Mutating a minibinder against a DUF924 domain-containing protein

The target is a DUF924 domain-containing protein from Lactobacillales.

Target sequence: MDYTDVLDFWFKELDSKQWFNGGDQVDQLIIDNFSKLHGQVAAGEHADWRQDVKGRLAEIIVLDQFSRNIYRQSGQAYAYDNMALALAQEGIRHADLSGLTVEERGFFYMPFMHSESLKIHEQALELFASEPGLSHRLKYEKMHYDIIKEYGRYPYRNDYLGRENTPEEEEYLKHNEGF

Starting binder: QLSNEERRFVAGLVAVARRKFPDFPENPRATPEALLDAYFDVRDEYEEAGEDVSYSEAVMKANRSL

Computed backbone of the complex, before any changes:
């Protein structure tokens, strides 16, 4: 299985509604078809994909997106976020992203949005703002930035990561279960 | 209109703002859609000015602007 299989699945077989609201059906498709590949990518076995910007993108999607589909409602969903972020940072520095579509660049930047670092979110705001075609993602980054600025972390993750909620986080979580 | 995620975000902001600001006014014009749009306007104005605003303060100002 090669990185083109990942990109064909994500960009040609799924649509934007399925990316963000695909539910159990999309989760099961990813588990059934990509669980072995996810394990290989997470082990660092596909460093050869980084020779091509599309391969870099696919590695990021597997670590950032497929982890969340495979490990829904588990802290394991977040275990690969730092690896995905490092790959995105190196890809921005060393690769030419102009060959990617606007939506492909949108996913290339997603590890920045998923970080619990305020400094990284400052960079995420700049990345998404630099892309006129990513105004919808910039809107979501502003929402995520504001949460990280307030709490220093994503309160929704606390239960899955064995972190104790603050009283302020408890109040927020009464009305928000998604980030 | 708003996604489920956007609606939950607005509801969480309002709940936190009401706890922090006991004088948070009821505003019939502050539908979730209108409030979220105004919220982004307020936060963007502070950002352009190089000034800081908490999200609870921003939603309070947004509510009053409608």
């Amino acid at each position: 299985m090669d990185y083109t299989d990942v990109l064909d699945f994500w960009f040609k077989e799924l649509d934007s509604k399925q990316w963000f609201n695909g539910g159990d059906q999309v989760d099961q498709l990813i588990i059934d078809n990509f669980s072995k590949l996810h394990g290989q990518v997470a082990a660092g076995e596909h460093a050869d994909w980084r020779q091509d910007v599309k391969g870099r993108l696919a590695e990021i999607i597997v670590l950032d997106q497929f982890s969340r589909n495979i490990y829904r409602q588990s802290g394991q969903a977040y275990a690969y976020d730092n690896m995905a972020l490092a790959l995105a940072q190196e890809g921005i520095r060393h690769a030419d992203l102009s060959g990617l579509t606007v939506e492909e660049r949108g996913f290339f930047y997603m590890p920045f949005m998923h970080s619990e670092s305020l400094k990284i979110h400052e960079q995420a705001l700049e990345l998404f703002a630099s892309e006129p075609g990513l105004s919808h993602r910039l809107k979501y980054e502003k929402m995520h930035y504001d949460i990280i600025k307030e709490y220093g972390r994503y309160p929704y993750r606390n239960d899955y990561l064995g972190r104790e909620n603050t009283p302020e986080e408890e109040e927020y979580l009464k009305h928000n279960e998604g980030f | 209109q708003l996604s489920n995620e956007e609606r939950r975000f607005v509801a969480g902001l309002v709940a936190v703002a009401r706890r922090k600001f006991p004088d948070f006014p009821e505003n019939p014009r502050a539908t979730p859609e209108a409030l979220l749009d105004a919220y982004f306007d307020v936060r963007d104005e502070y950002e352009e000015a190089g000034e800081d605003v908490s999200y609870s303060e921003a939603v309070m100002k947004a509510n009053r602007s409608l």

Every structure and effect reported here came from computation, not measurement.

1. L13I, in the binder's first helix. Predicted outcome: a large gain of affinity. L13 had no stable contact with the target, whereas I13 just grazed the target's Y172. Branching closer to the backbone may have helped the helix settle against that ring, but so light a touch hardly explains the size of the gain. This design became the parent.

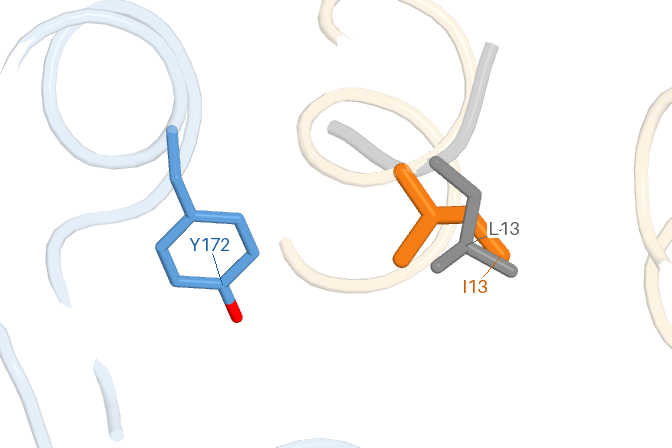
L13I beside the target's Y172, with the old side chain gray, the new one orange and target residues blue. In every panel, a dashed line is a polar contact in that particular model; some don't hold up in repeat predictions, and the text doesn't count them.

2. The V53H change, in a binder loop, was predicted to be about neutral for binding. H53 kept valine's backbone hydrogen bond to the target's K149 and added another hydrogen bond to it. Meanwhile, the binder's E47 replaced D52 as that lysine's salt bridge partner. The contacts seem to have been rearranged with little net benefit, and the parent stayed as it was.

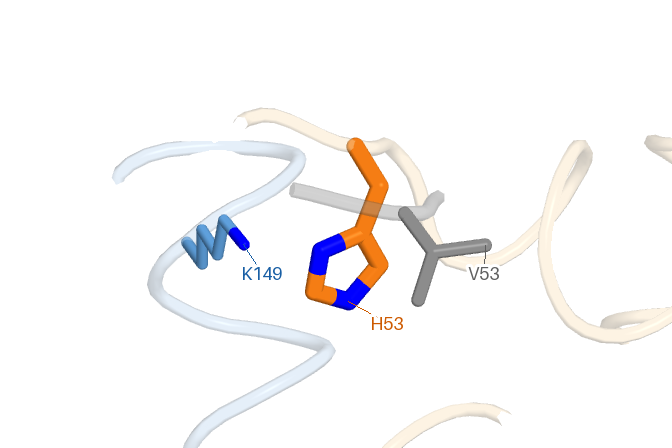
V53H with the target's K149.

3. The likely effect of F9H with Y39W, as modelled, was much weaker binding. In the parent, F9 on helix 1 lay against the target's hydrophobic M143, I147 and F179, and Y39 on helix 2 hydrogen-bonded to the target's D146. The variant could not be placed reliably. Histidine is smaller and more polar than phenylalanine, and tryptophan lacks tyrosine's hydroxyl, so either mutation could have been responsible. Both were dropped.

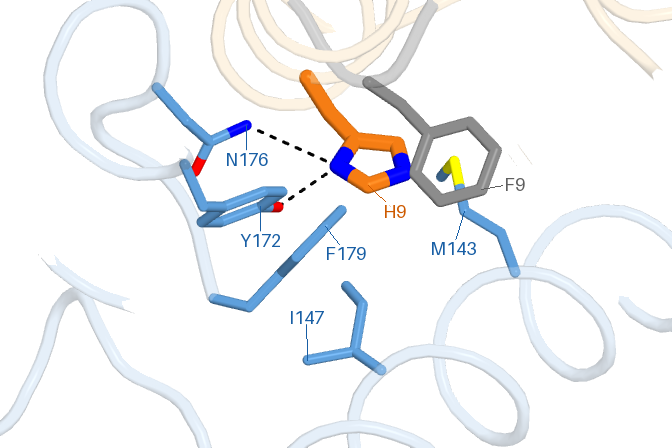
F9H among the target's M143, I147, Y172, N176 and F179.

4. Where R43L was made, in helix 2, predicted affinity fell sharply. R43 had formed a salt bridge with the target's D146 and rested against both D146 and K142, despite sharing the lysine's positive charge. Leucine left the binding mode uncertain. The salt bridge was probably worth more than any relief from repulsion, and arginine stayed.

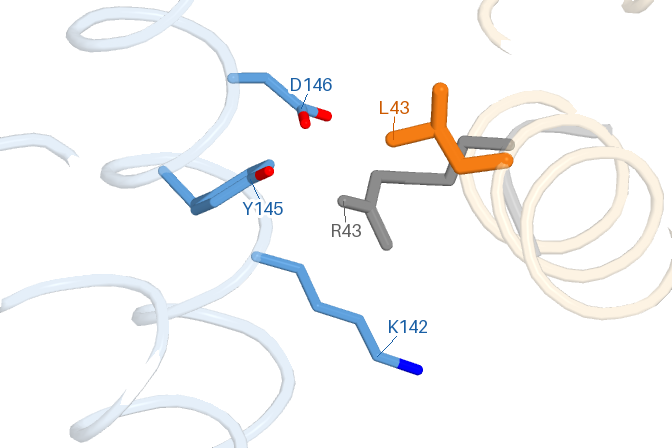
R43L laid onto the parent's pose, near the target's K142, Y145 and D146.

5. Consider F9M, which greatly worsened predicted binding and gave no dependable model of the complex. Methionine is still hydrophobic, but it swaps a flat, rigid ring for a flexible chain. This suggests that the target's M143, I147 and F179 need a particular shape as well as a nonpolar partner. F9 was retained.

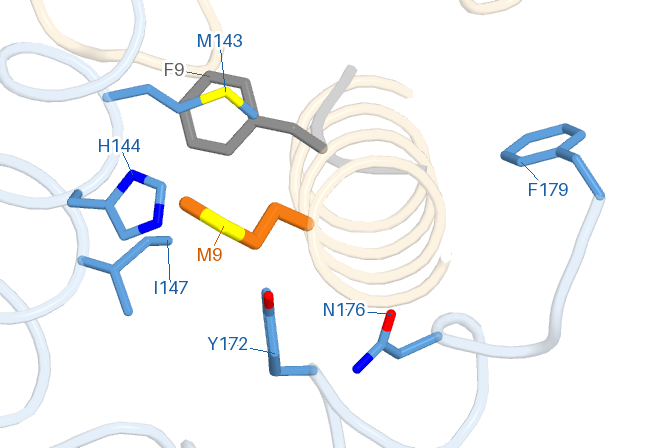
F9M with the target's M143, H144, I147, Y172, N176 and F179.

6. S3E with R43H. Predicted outcome: a large loss of affinity. The binder's S3, in the loop before helix 1, had hydrogen-bonded to the target's Y140, while R43 had paired with D146. No convincing arrangement emerged for the variant. Histidine is shorter than arginine and mostly uncharged, so losing the salt bridge could be explanation enough, leaving the effect of S3E unknown. Neither was kept.

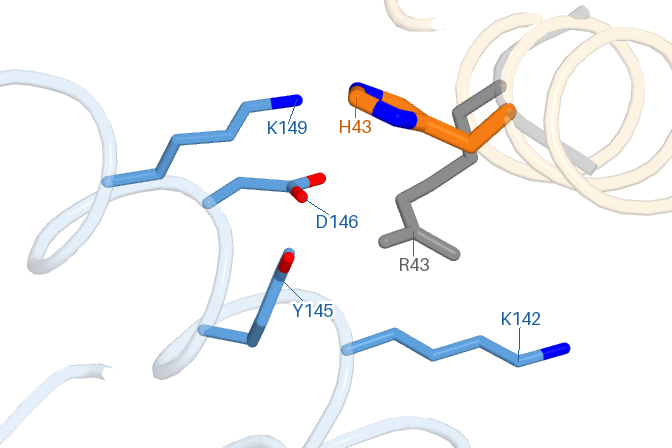
R43H overlaid on the parent's pose, with the target's K142, Y145, D146 and K149.

7. The combined A49R and M60R change helped predicted binding. These binder positions, in helices 2 and 3, had no lasting contact with the target before or after, so the contacts do not explain the gain. Added positive charge might suit the acidic target or steady the binder's own fold, but that is speculation, and neither mutation was tested alone. Both went into the new parent.

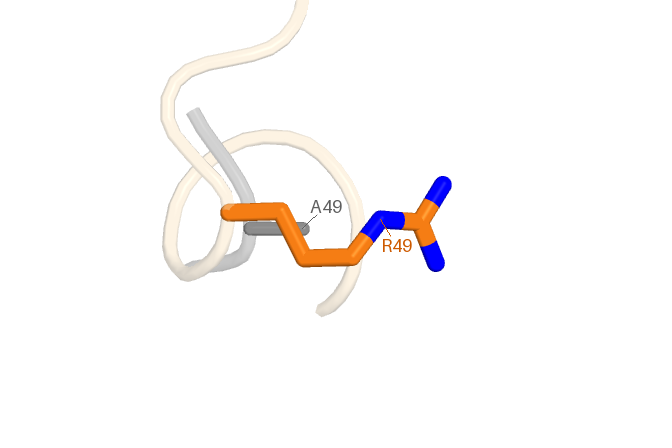
A49R, with no target residue close enough to be drawn.

8. The expected effect of G12L, in helix 1, was that binding got much weaker. The binder's G12 had only brushed the target's Y172 and H175, and with leucine there was no trustworthy pose. Having no side chain, glycine probably lets the helix lie close to those rings, where a larger residue would get in the way. The parent kept its glycine.

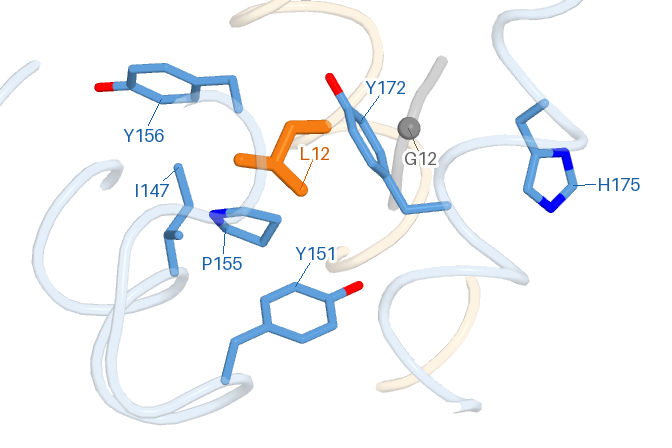
G12L amid the target's I147, Y151, P155, Y156, Y172 and H175.

9. Where E6D and V16A were made together, computed affinity dropped steeply. Both sit in helix 1: E6 had formed a salt bridge with the target's K139 and leaned on Y140 and M143, while V16 had nestled against the target's E168, E171 and Y172. The variant's placement was unresolved. Each mutation shortens a contacting side chain, so lost reach or lost packing could explain the result. The pair was discarded.

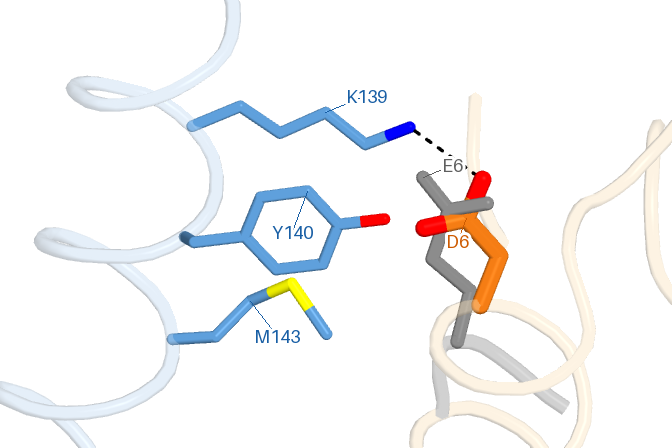
E6D next to the target's K139, Y140 and M143.

10. Consider V16Y with D52L, which made modelled binding far worse and left no reliable complex to inspect. Tyrosine may have been too large for the spot valine occupied against the target's E168, E171 and Y172. Leucine, in the binder's loop, could not reproduce D52's salt bridge with the target's K149. The two effects could not be separated, and the parent was unchanged.

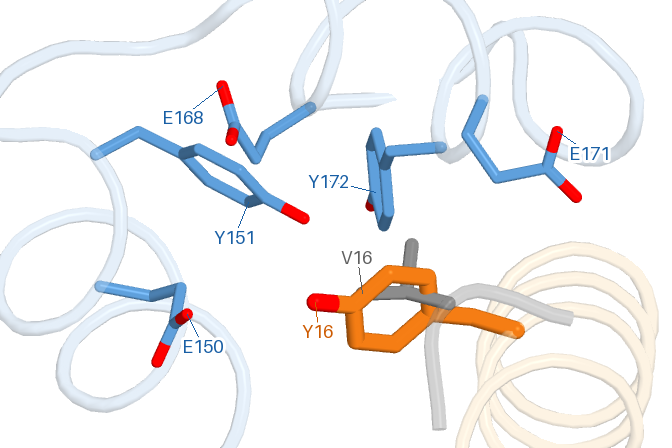
V16Y with the target's E150, Y151, E168, E171 and Y172.

11. F40Y with D44A, both in helix 2. Predicted outcome: a major loss of affinity. F40 had lain across the target's K139, K142 and M143, but Y40 touched only K142. A44 lost the aspartate's salt bridge to that lysine. Elsewhere, the binder's E6 no longer packed against Y140, nor R43 against K142. Relief of the R43–K142 repulsion and new packing between the binder's K20 and the target's E168 apparently did not compensate. The added hydroxyl, the missing charge or both may have loosened this region, and neither mutation was adopted.

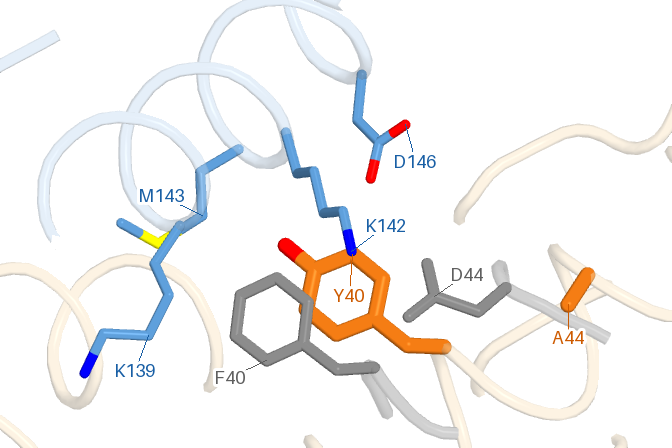
F40Y and D44A facing the target's K139, K142, M143 and D146.

12. The S3L and S56E change was predicted to hurt binding badly. L3 traded serine's hydrogen bond to the target's Y140 for packing against it. In helix 3, S56 had made no persistent contact, but E56 brought a negative charge near the target's E150, and the binder's K20 lost its salt bridge to that glutamate. Repulsion is a plausible cause, though the missing hydrogen bond may also have mattered. Both serines stayed.

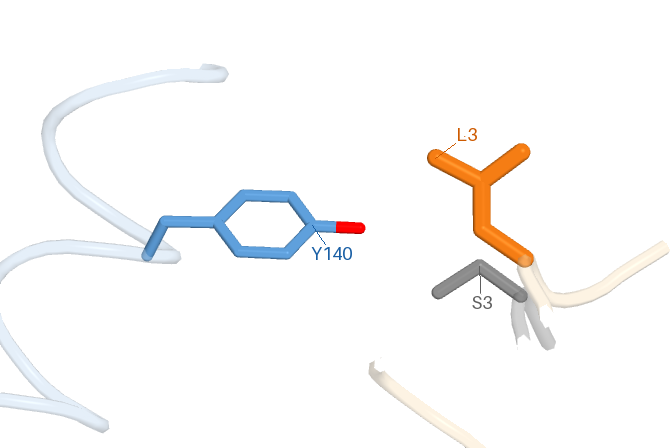
S3L beside the target's Y140.

13. The likely effect of F9I was, by prediction, far weaker binding. The variant found no well-defined position on the target. Isoleucine is strongly hydrophobic, but it is shorter than phenylalanine and bulky near the backbone, so it probably could not span the target's M143, I147 and F179. As with methionine, nonpolar character alone seemed insufficient, and F9 remained.

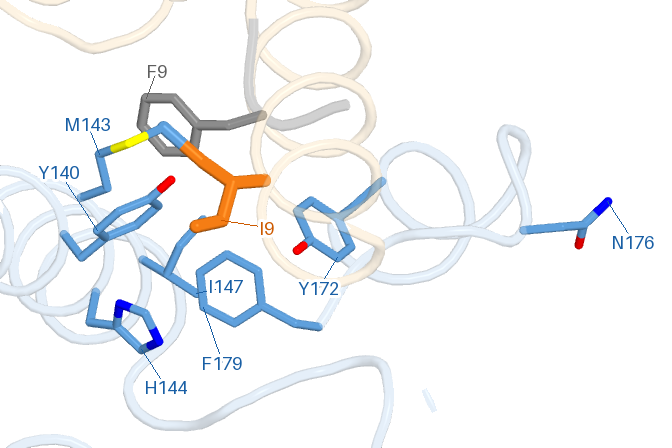
F9I with the target's Y140, M143, H144, I147, Y172, N176 and F179.

14. Where R43L was made again, now on the parent carrying R49 and R60, predicted affinity again fell a long way. The pose was once more uncertain. Extra arginines elsewhere on the binder apparently could not stand in for one placed directly against the target's D146, so R43 was kept.

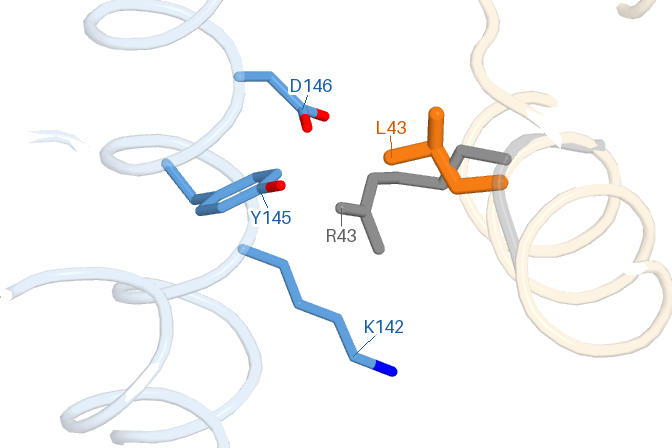
R43L superimposed on the parent's pose, with the target's K142, Y145 and D146.

15. Consider E6M with D44Y, which worsened computed binding substantially. M6 still lay against the target's K139, Y140 and M143 but could not form the salt bridge with K139. Y44 lost the salt bridge with K142 and found no consistent contact in its place. The binder's E5 gained packing against the target's F179. These lysines seem to favor acidic partners, although the cost of each mutation alone is unknown. Neither was carried forward.

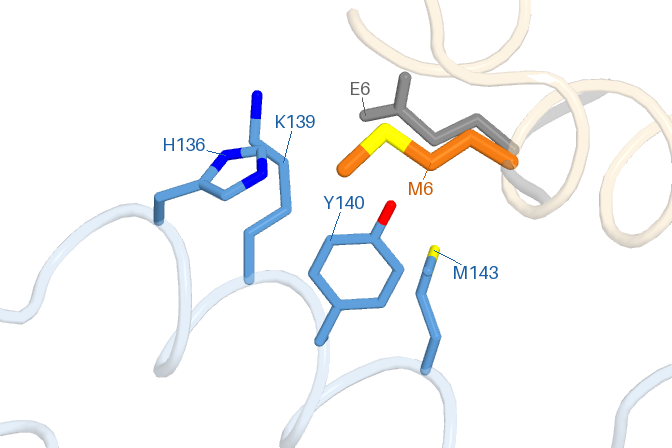
E6M near the target's H136, K139, Y140 and M143.

16. G12W. Predicted outcome: a large loss of affinity. Unlike glycine, W12 made extensive contact, packing against the target's E150, Y151 and Y172 and hydrogen-bonding to Y151. The binder shifted, with its E5 gaining a hydrogen bond to H144 and its Y55 reaching D146. However, F9 came away from the target's I147 and F179, and V16 from E171. Bulk at position 12 seems to have displaced packing worth more than the new contacts, and G12 stayed.

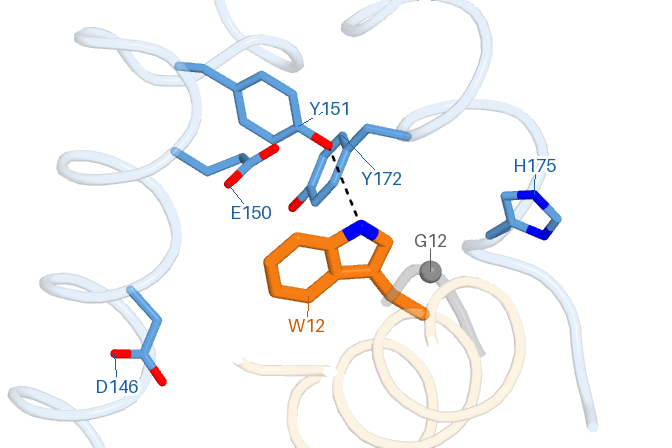
G12W with the target's D146, E150, Y151, Y172 and H175.

17. The R43F change was predicted to hurt binding severely, and the complex could not be modelled with confidence. Phenylalanine offers a packing surface but no charge to pair with the target's D146. Together with the leucine and histidine variants, this points to a need for arginine's reach and positive charge. The mutation was dropped.

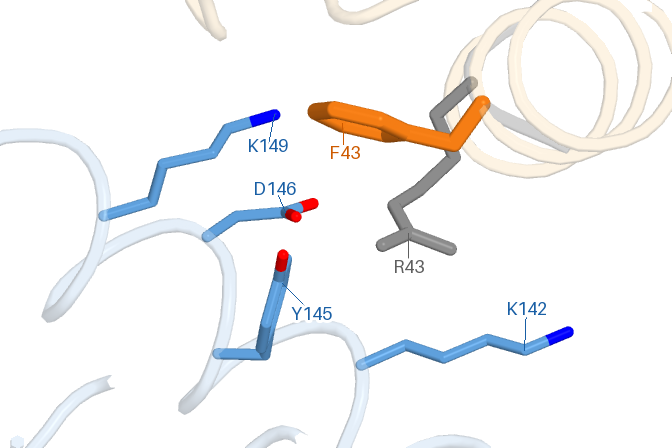
R43F placed on the parent's pose, alongside the target's K142, Y145, D146 and K149.

The best design overall was the parent from step 7, carrying L13I, A49R and M60R. Its predicted binding was far better than that of the starting binder, and its interface was modelled with confidence.

Final binder: QLSNEERRFVAGIVAVARRKFPDFPENPRATPEALLDAYFDVRDEYEERGEDVSYSEAVRKANRSL

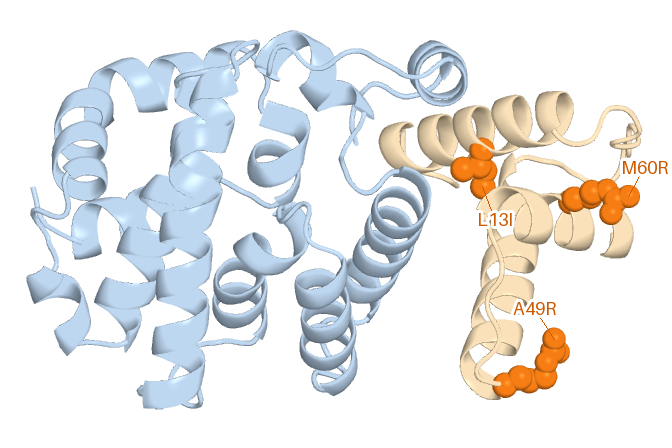
The whole final complex, with the target pale blue, the binder pale orange and side chains that differ from the start as orange spheres.

For this target, the predictions favor a binder whose first helix fits closely: phenylalanine at 9 against the target's M143, I147 and F179, glycine at 12 beside Y172 and H175, and isoleucine rather than leucine at 13. On helix 2, they favor arginine at 43 paired with the target's D146. Single mutations support each of these choices.

With less certainty, since the mutations came in pairs, they favor acidic binder residues at 6, 44 and 52 for the target's K139, K142 and K149. The same caution applies to serine at 3 for Y140, valine at 16 for Y172 and its neighboring glutamates, tyrosine at 39 for D146, phenylalanine at 40 for M143 and the nearby lysines, and arginines at 49 and 60 away from the interface. The predictions argue against bulk at 12, replacing the ring at 9, removing the charge at 43 and, probably, placing an acid near the target's E150.